Our target was a DUF4968 domain-containing protein from Chryseobacterium: MKKILLILAVGLTMHSLSAQTKTFSYNMVQIVKNMNVTELATRKTKIVVNKTKNTISIIDSEFPTPYVFKIDSYCDITTPSINCMIRDTQNKLNFFSYNKNRLEIMDIAGDGTRYINIKP

We started from this minibinder of 91 residues: MLEEIKSAISGLEKVFSKLPGAEKLIKFLRKVAKMAEDNSDGNEDKFKEIIFRLNPLRFAAQDLIDDNNDDDDDDELEEELSSFDLDFLLQ

Predicted starting complex, target first:
């Protein structure tokens, strides 16, 4: 009885932590270079944080496969503002930043992508 | 890597220079840029950490710049900037 309860408690805890996924949806993409927006596109993007796989996937309507970042440090995705470190496919460090207004993925030099929602 | 760090510092300065009350932070960024230039091979990880710790401030500052007309946000950013321990980052 006590051994079974201990196993169940550990299993439930691991499932709760490992199963959490959060999805963000945006309708405008802005390309940022040197901290300045240089391009705009009205285009659907889904951004999926998968804590089980420790990944952030960028699902862009114009591309057939997701672009996948690895989470470099644990991101607390339950807070209203999220700031964490991720790595691109070349293992280079990037910032993942989110608040109520926008989501950004930027390299250390400030080049990257901003995602926002615009109203029709 | 040194060029990326210098570019990041220059970009952070450009963002913060558009905000009132960021004079201490701009002076700090110029000091960090000089330290990175003078010590190009020795402390790359420390300069990266400084940039990582300033990114949340940069991210919040960009909201204020994009709003263009919100006086209440200046008080919140100034309070956060004044509580930020810049000397600790240089340790």
């Amino acid at each position: 009885m006590k051994k079974i309860l201990l196993i169940l408690a550990v299993g439930l805890t691991m499932h709760s932590l490992s199963a959490q996924t959060k999805t963000f949806s945006y309708n405008m993409v802005q390309i940022v270079k040197n901290m300045n927006v240089t391009e705009l596109a009205t285009r659907k993007t889904k951004i999926v944080v998968n804590k089980t796989k420790n990944t952030i996937s960028i699902i862009d309507s114009e591309f057939p496969t997701p672009y996948v970042f690895k989470i470099d440090s644990y991101c607390d995705i339950t807070t209203p503002s999220i700031n964490c470190m991720i790595r691109d496919t070349q293992n280079k460090l990037n910032f993942f930043s989110y608040n109520k207004n926008r989501l950004e993925i930027m390299d250390i030099a400030g080049d990257g992508t901003r995602y926002i929602n615009i109203k029709p | 890597m040194l060029e990326e760090i210098k570019s990041a510092i220059s970009g952070l300065e450009k963002v913060f220079s558009k905000l009132p009350g960021a004079e201490k932070l701009i002076k700090f960024l110029r000091k960090v840029a000089k330290m990175a230039e003078d010590n190009s091979d020795g402390n790359e990880d420390k300069f990266k950490e400084i940039i990582f710790r300033l990114n949340p401030l940069r991210f919040a500052a960009q909201d204020l710049i994009d709003d263009n007309n919100d006086d209440d946000d200046d008080d919140e950013l100034e309070e956060e900037l004044s509580s930020f321990d810049l000397d600790f980052l240089l340790q």

The site was a set of target strands and their neighboring loops. It offered a largely nonpolar patch, formed by M85, F95 and I108, and a more polar stretch, including S97, N99, R102 and E104. The binder's third helix lay across both, while its first helix reached the target's M35 and I108. Every structure and outcome you will meet here was computed, and none was measured.

## Trial 1: N55F

We began in the third helix, where the binder's N55 rested against the target's F95 and hydrogen-bonded to S97. The swap N55F scored below the starting design, which remained our baseline, the best design so far. The variant could not be placed reliably on the target, so we could only suspect that a rigid ring fitted poorly there.

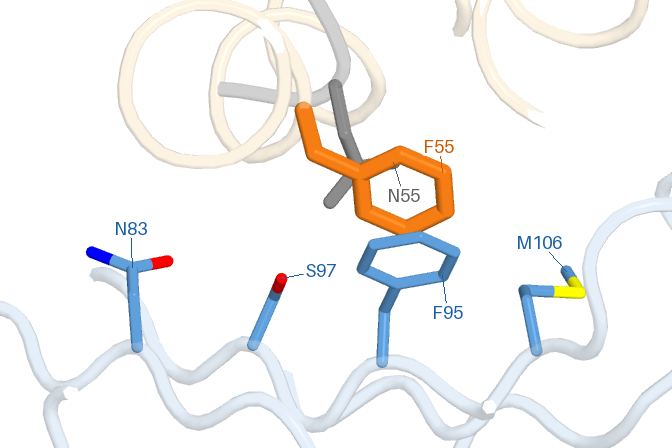
N55F is shown with the old side chain in gray, the new one in orange, and target residues N83, F95, S97 and M106 in blue. Each close-up shows one of several predicted models, with close polar atoms joined by dashes; some don't hold up in repeat predictions, and the text doesn't count them.

## Trial 2: P56K

Next door, the binder's P56 touched the target's N83. With P56K, predicted affinity increased, and this became the baseline. Lysine kept the N83 contact. Elsewhere, binder F52 left target F95, but binder S7, K14 and K48 gained contacts with target I108, N34 and D72, respectively. Proline cannot donate a helical backbone hydrogen bond, so removing it may have let the helix settle better.

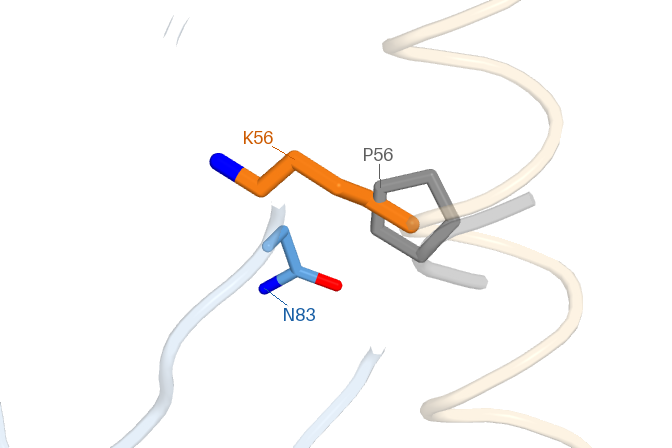
P56K is shown beside the target's N83.

## Trial 3: S7E

In the first helix, S7E put a negative charge where serine lay against the target's I108. It ranked about level with the baseline and was set aside. Glutamate still touched I108, and the binder's E4 gained a salt bridge to target R87, with no net predicted benefit.

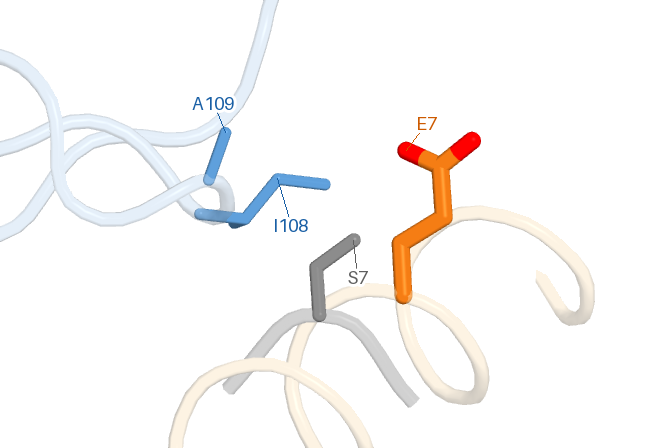
S7E appears with target residues I108 and A109.

## Trial 4: F59Y

The binder's F59 spread across the target's S97, Y98, N99, R102 and E104. Adding a hydroxyl through F59Y was predicted to be harmless, though no improvement, so phenylalanine stayed. Tyrosine kept those neighbors and hydrogen-bonded to N99, while binder N55 lost its bond to target S97. Gains and losses may have canceled.

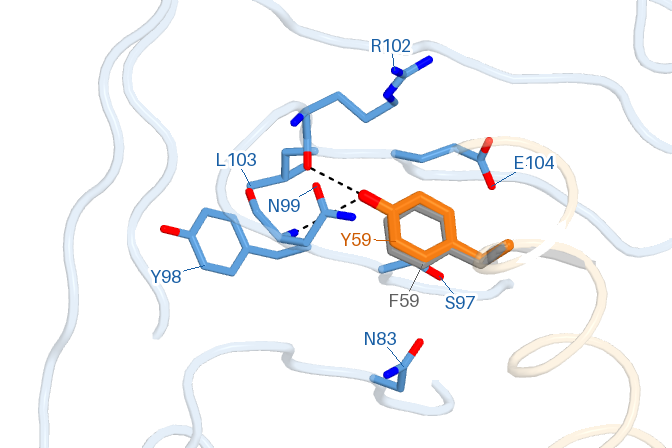
F59Y is drawn among target residues including S97, Y98, N99, R102 and E104.

## Trial 5: D63A

One turn along, the binder's D63 made a hydrogen bond to target N99 and a salt bridge to R102. Trimming it with D63A left predicted affinity about the same, and the baseline stood. Alanine only grazed R102, but binder D66 paired with target R114, perhaps compensating.

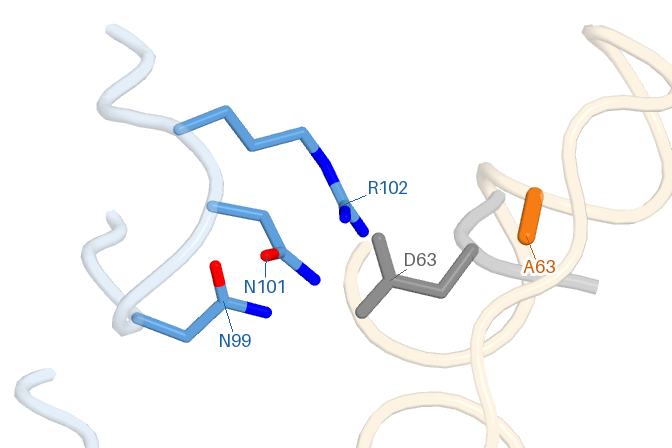
D63A is shown with the target's N99, N101 and R102.

## Trial 6: D63N

D63N kept the shape of that aspartate, the partner of target N99 and R102, while removing its charge. This too scored alongside the baseline and was not kept. Asparagine hydrogen-bonded to R102. Together, the two swaps suggested that this salt bridge was dispensable.

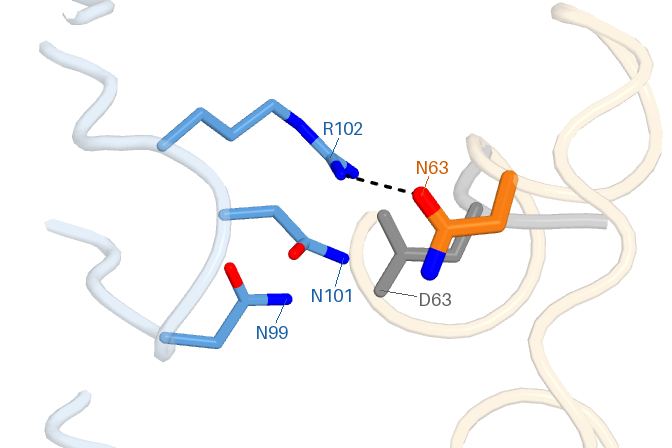
D63N appears beside target residues N99, N101 and R102.

## Trial 7: S7P

Back at the binder's S7, against target I108, came S7P. The ranking hardly moved, and serine stayed. Proline only brushed I108, while binder M1 and V15 picked up target L93 and M35. Evidently the predictions could tolerate a proline at this point in the first helix.

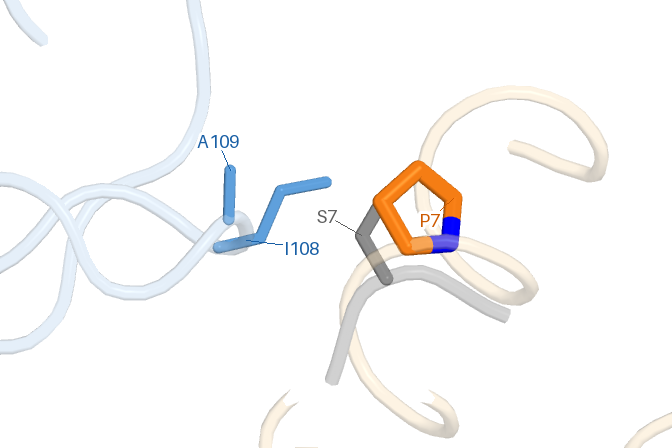
S7P is drawn with the target's I108 and A109.

## Trial 8: K14D

The binder's K14 hydrogen-bonded to N34 in a target loop, and K14D reversed its charge. The swap was predicted to be harmless, and the baseline was unchanged. Aspartate found no lasting partner on the target, so that hydrogen bond probably contributed little.

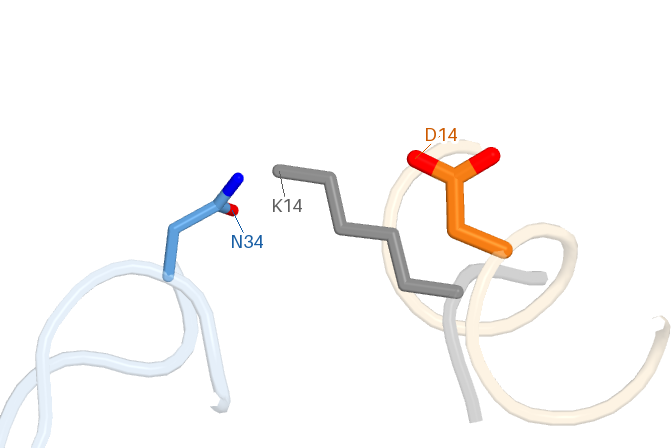
K14D is shown with target residue N34.

## Trial 9: F52M

The ring of binder F52 lay against the target's Y74, N83, C84 and M85. F52M, which substituted a flexible chain, performed like the baseline in silico and was not carried forward. Methionine retained only M85, which binder K48 now touched as well. A smaller nonpolar contact seemed to suffice.

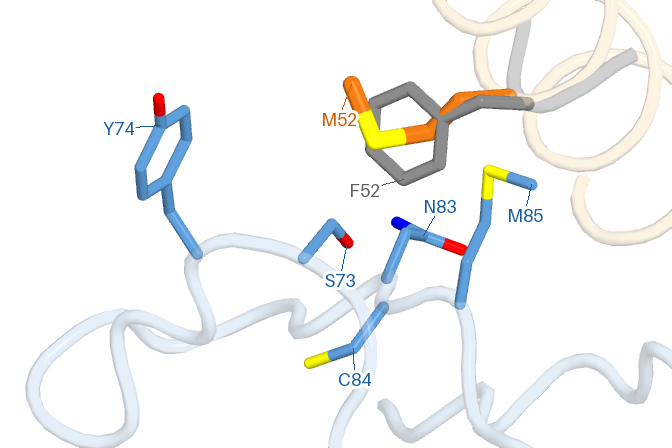
F52M appears with the target's S73, Y74, N83, C84 and M85.

## Trial 10: S7K

S7K placed a positive charge where the binder's serine met target I108. Predicted affinity held steady, and so did the baseline. Lysine leaned on target A109 instead. With glutamate, proline and lysine all tolerated, position 7 looked undemanding.

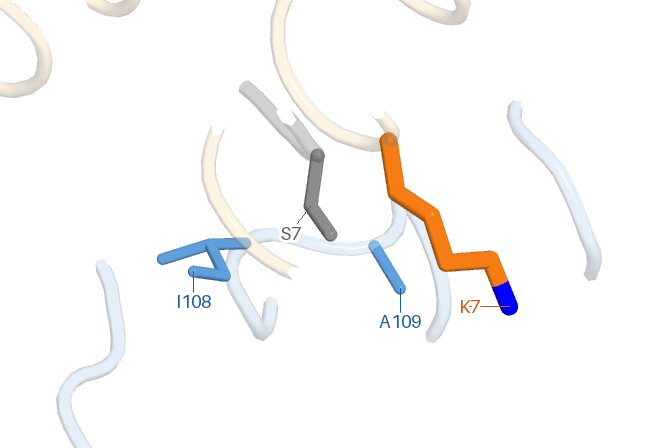
S7K is shown beside target residues I108 and A109.

## Trial 11: E76A

Out in the fourth helix, the binder's E76 just skimmed the target's S81. E76A ranked with the baseline and was left behind. Alanine had no persistent target contact, as one might expect at the fringe of an interface.

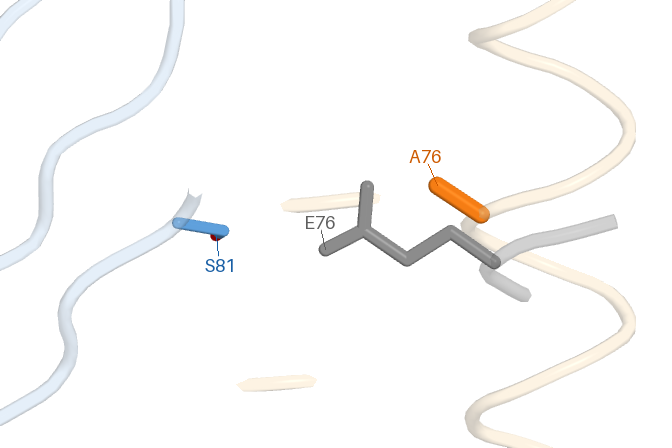
E76A is drawn with the target's S81.

## Trial 12: N55M

We returned to binder N55, still against target F95 and hydrogen-bonded to S97. N55M outperformed the baseline in silico and was carried forward with P56K. Methionine gave up the hydrogen bond but stayed on F95, where the binder's F52 and K56 joined it. Binder V15 also reached target M35, although binder R58 lost its salt bridge to target E104. A flexible, nonpolar chain may have let the helix close around F95 in a way that phenylalanine could not.

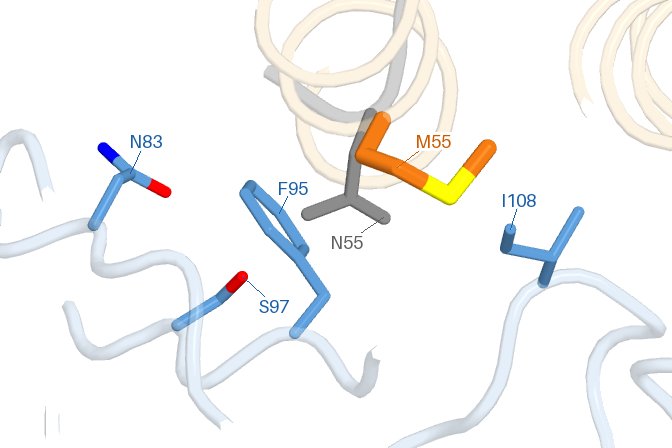
N55M appears among target residues N83, F95, S97 and I108.

## Trial 13: M55F

M55F then exchanged that methionine, resting on target F95, for an aromatic ring. The design ranked lower, so methionine stayed. Phenylalanine touched both F95 and I108, and binder K48 gained target Y74 and M85, so the contacts alone did not explain the drop. Phenylalanine had now underperformed here in two backgrounds, suggesting that shape and flexibility mattered as well as hydrophobicity.

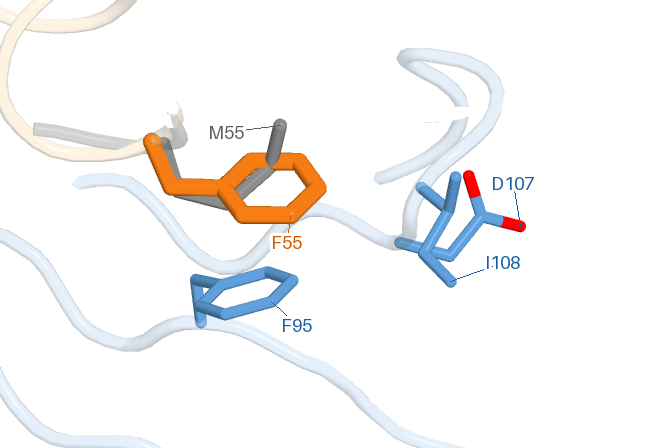
M55F is shown with the target's F95, D107 and I108.

## Trial 14: A60L

The binder's A60 sat in the third helix without a stable target contact, and A60L enlarged it. The swap was predicted to be helpful and entered the baseline. Leucine made no stable target contact either. Elsewhere, binder M1 gained target L93, while a few contacts disappeared, including binder K56 with target F95. These shifts offered no clear explanation. Leucine might have improved the binder's own packing or adjusted how its helices sat.

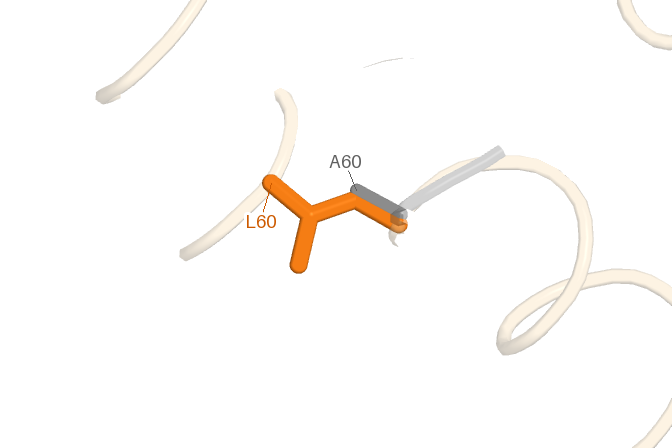
A60L is shown alone, with no target residue near enough to draw.

## Trial 15: E4Q

In this baseline, E4 in the binder's first helix made only glancing contact with target L93 and I108. E4Q removed its charge, and predicted affinity decreased, so glutamate stayed. Glutamine settled against I108. Amid other rearrangements, binder M1, F52 and M55 lost target L93, F95 and I108, respectively. The negative charge may have helped position the binder despite so little direct contact.

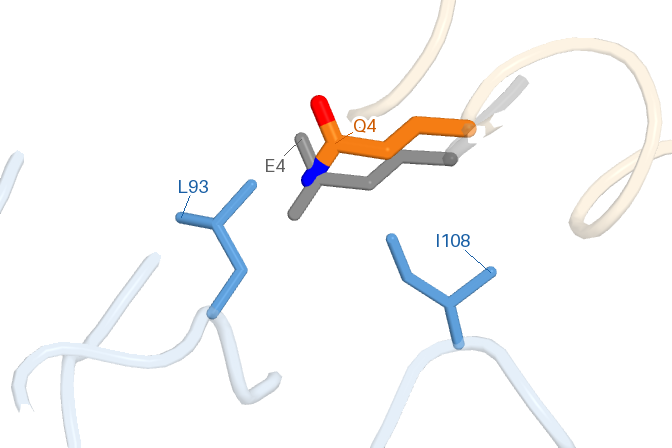
E4Q appears beside target residues L93 and I108.

## Trial 16: E4K

E4K reversed the charge of the same glutamate at the edge of target L93 and I108. It scored far below the baseline and was discarded. Lysine lay against I108, and binder M1 again lost L93. The decline from negative to neutral to positive suggested an electrostatic cause, possibly involving the target's R87, which had paired with E4 in the S7E variant.

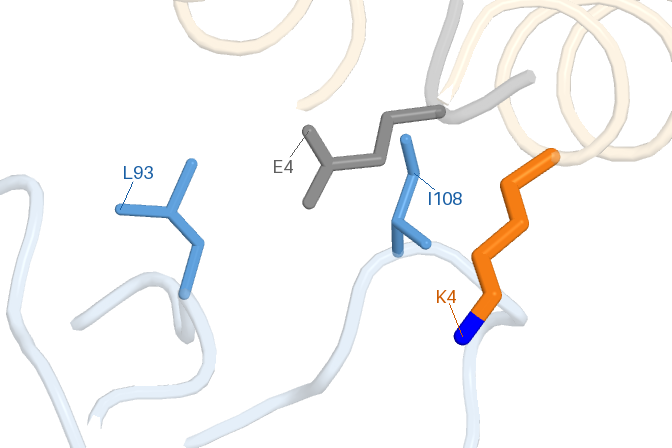
E4K is drawn with the target's L93 and I108.

## What the predictions favored

The best design combined N55M, P56K and A60L, and it ranked far above the start, with a confidently predicted interface: MLEEIKSAISGLEKVFSKLPGAEKLIKFLRKVAKMAEDNSDGNEDKFKEIIFRLMKLRFLAQDLIDDNNDDDDDDELEEELSSFDLDFLLQ

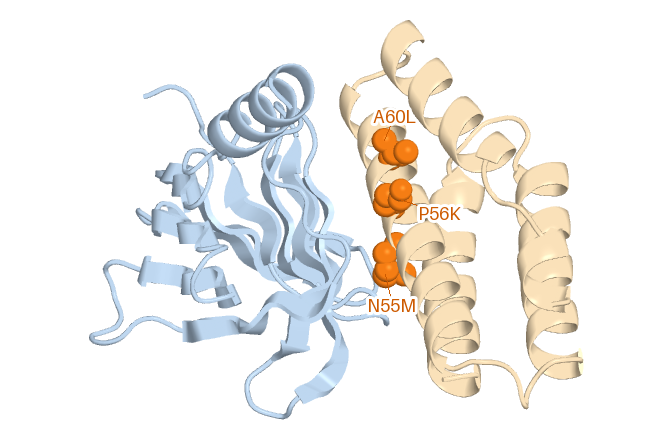
The whole final complex is shown with the target in pale blue, the binder in pale orange, and the side chains changed from the start as orange spheres.

So what did this target want from a binder? The predictions favored a third helix that covered the nonpolar patch, with binder F52 on target Y74, N83, M85 and F95, and binder M55 on F95 and I108. Position 52 accepted phenylalanine or methionine, whereas position 55 did best with flexible methionine. Lysine was preferred to proline at 56, and leucine to alanine at 60, even without a steady target contact.

On the polar stretch, an aromatic ring at binder position 59, either phenylalanine or tyrosine, covered target S97, Y98, N99, R102 and E104. Binder K48, R58 and Q62 supplied further contacts, but were never swapped. Positions 7, 14, 63 and 76 tolerated everything tried there, and extra hydrogen bonds or salt bridges did not reliably raise the ranking.

The choices to avoid, by these predictions, were phenylalanine at 55, proline at 56, and the loss of the negative charge at 4, above all its replacement with a positive one.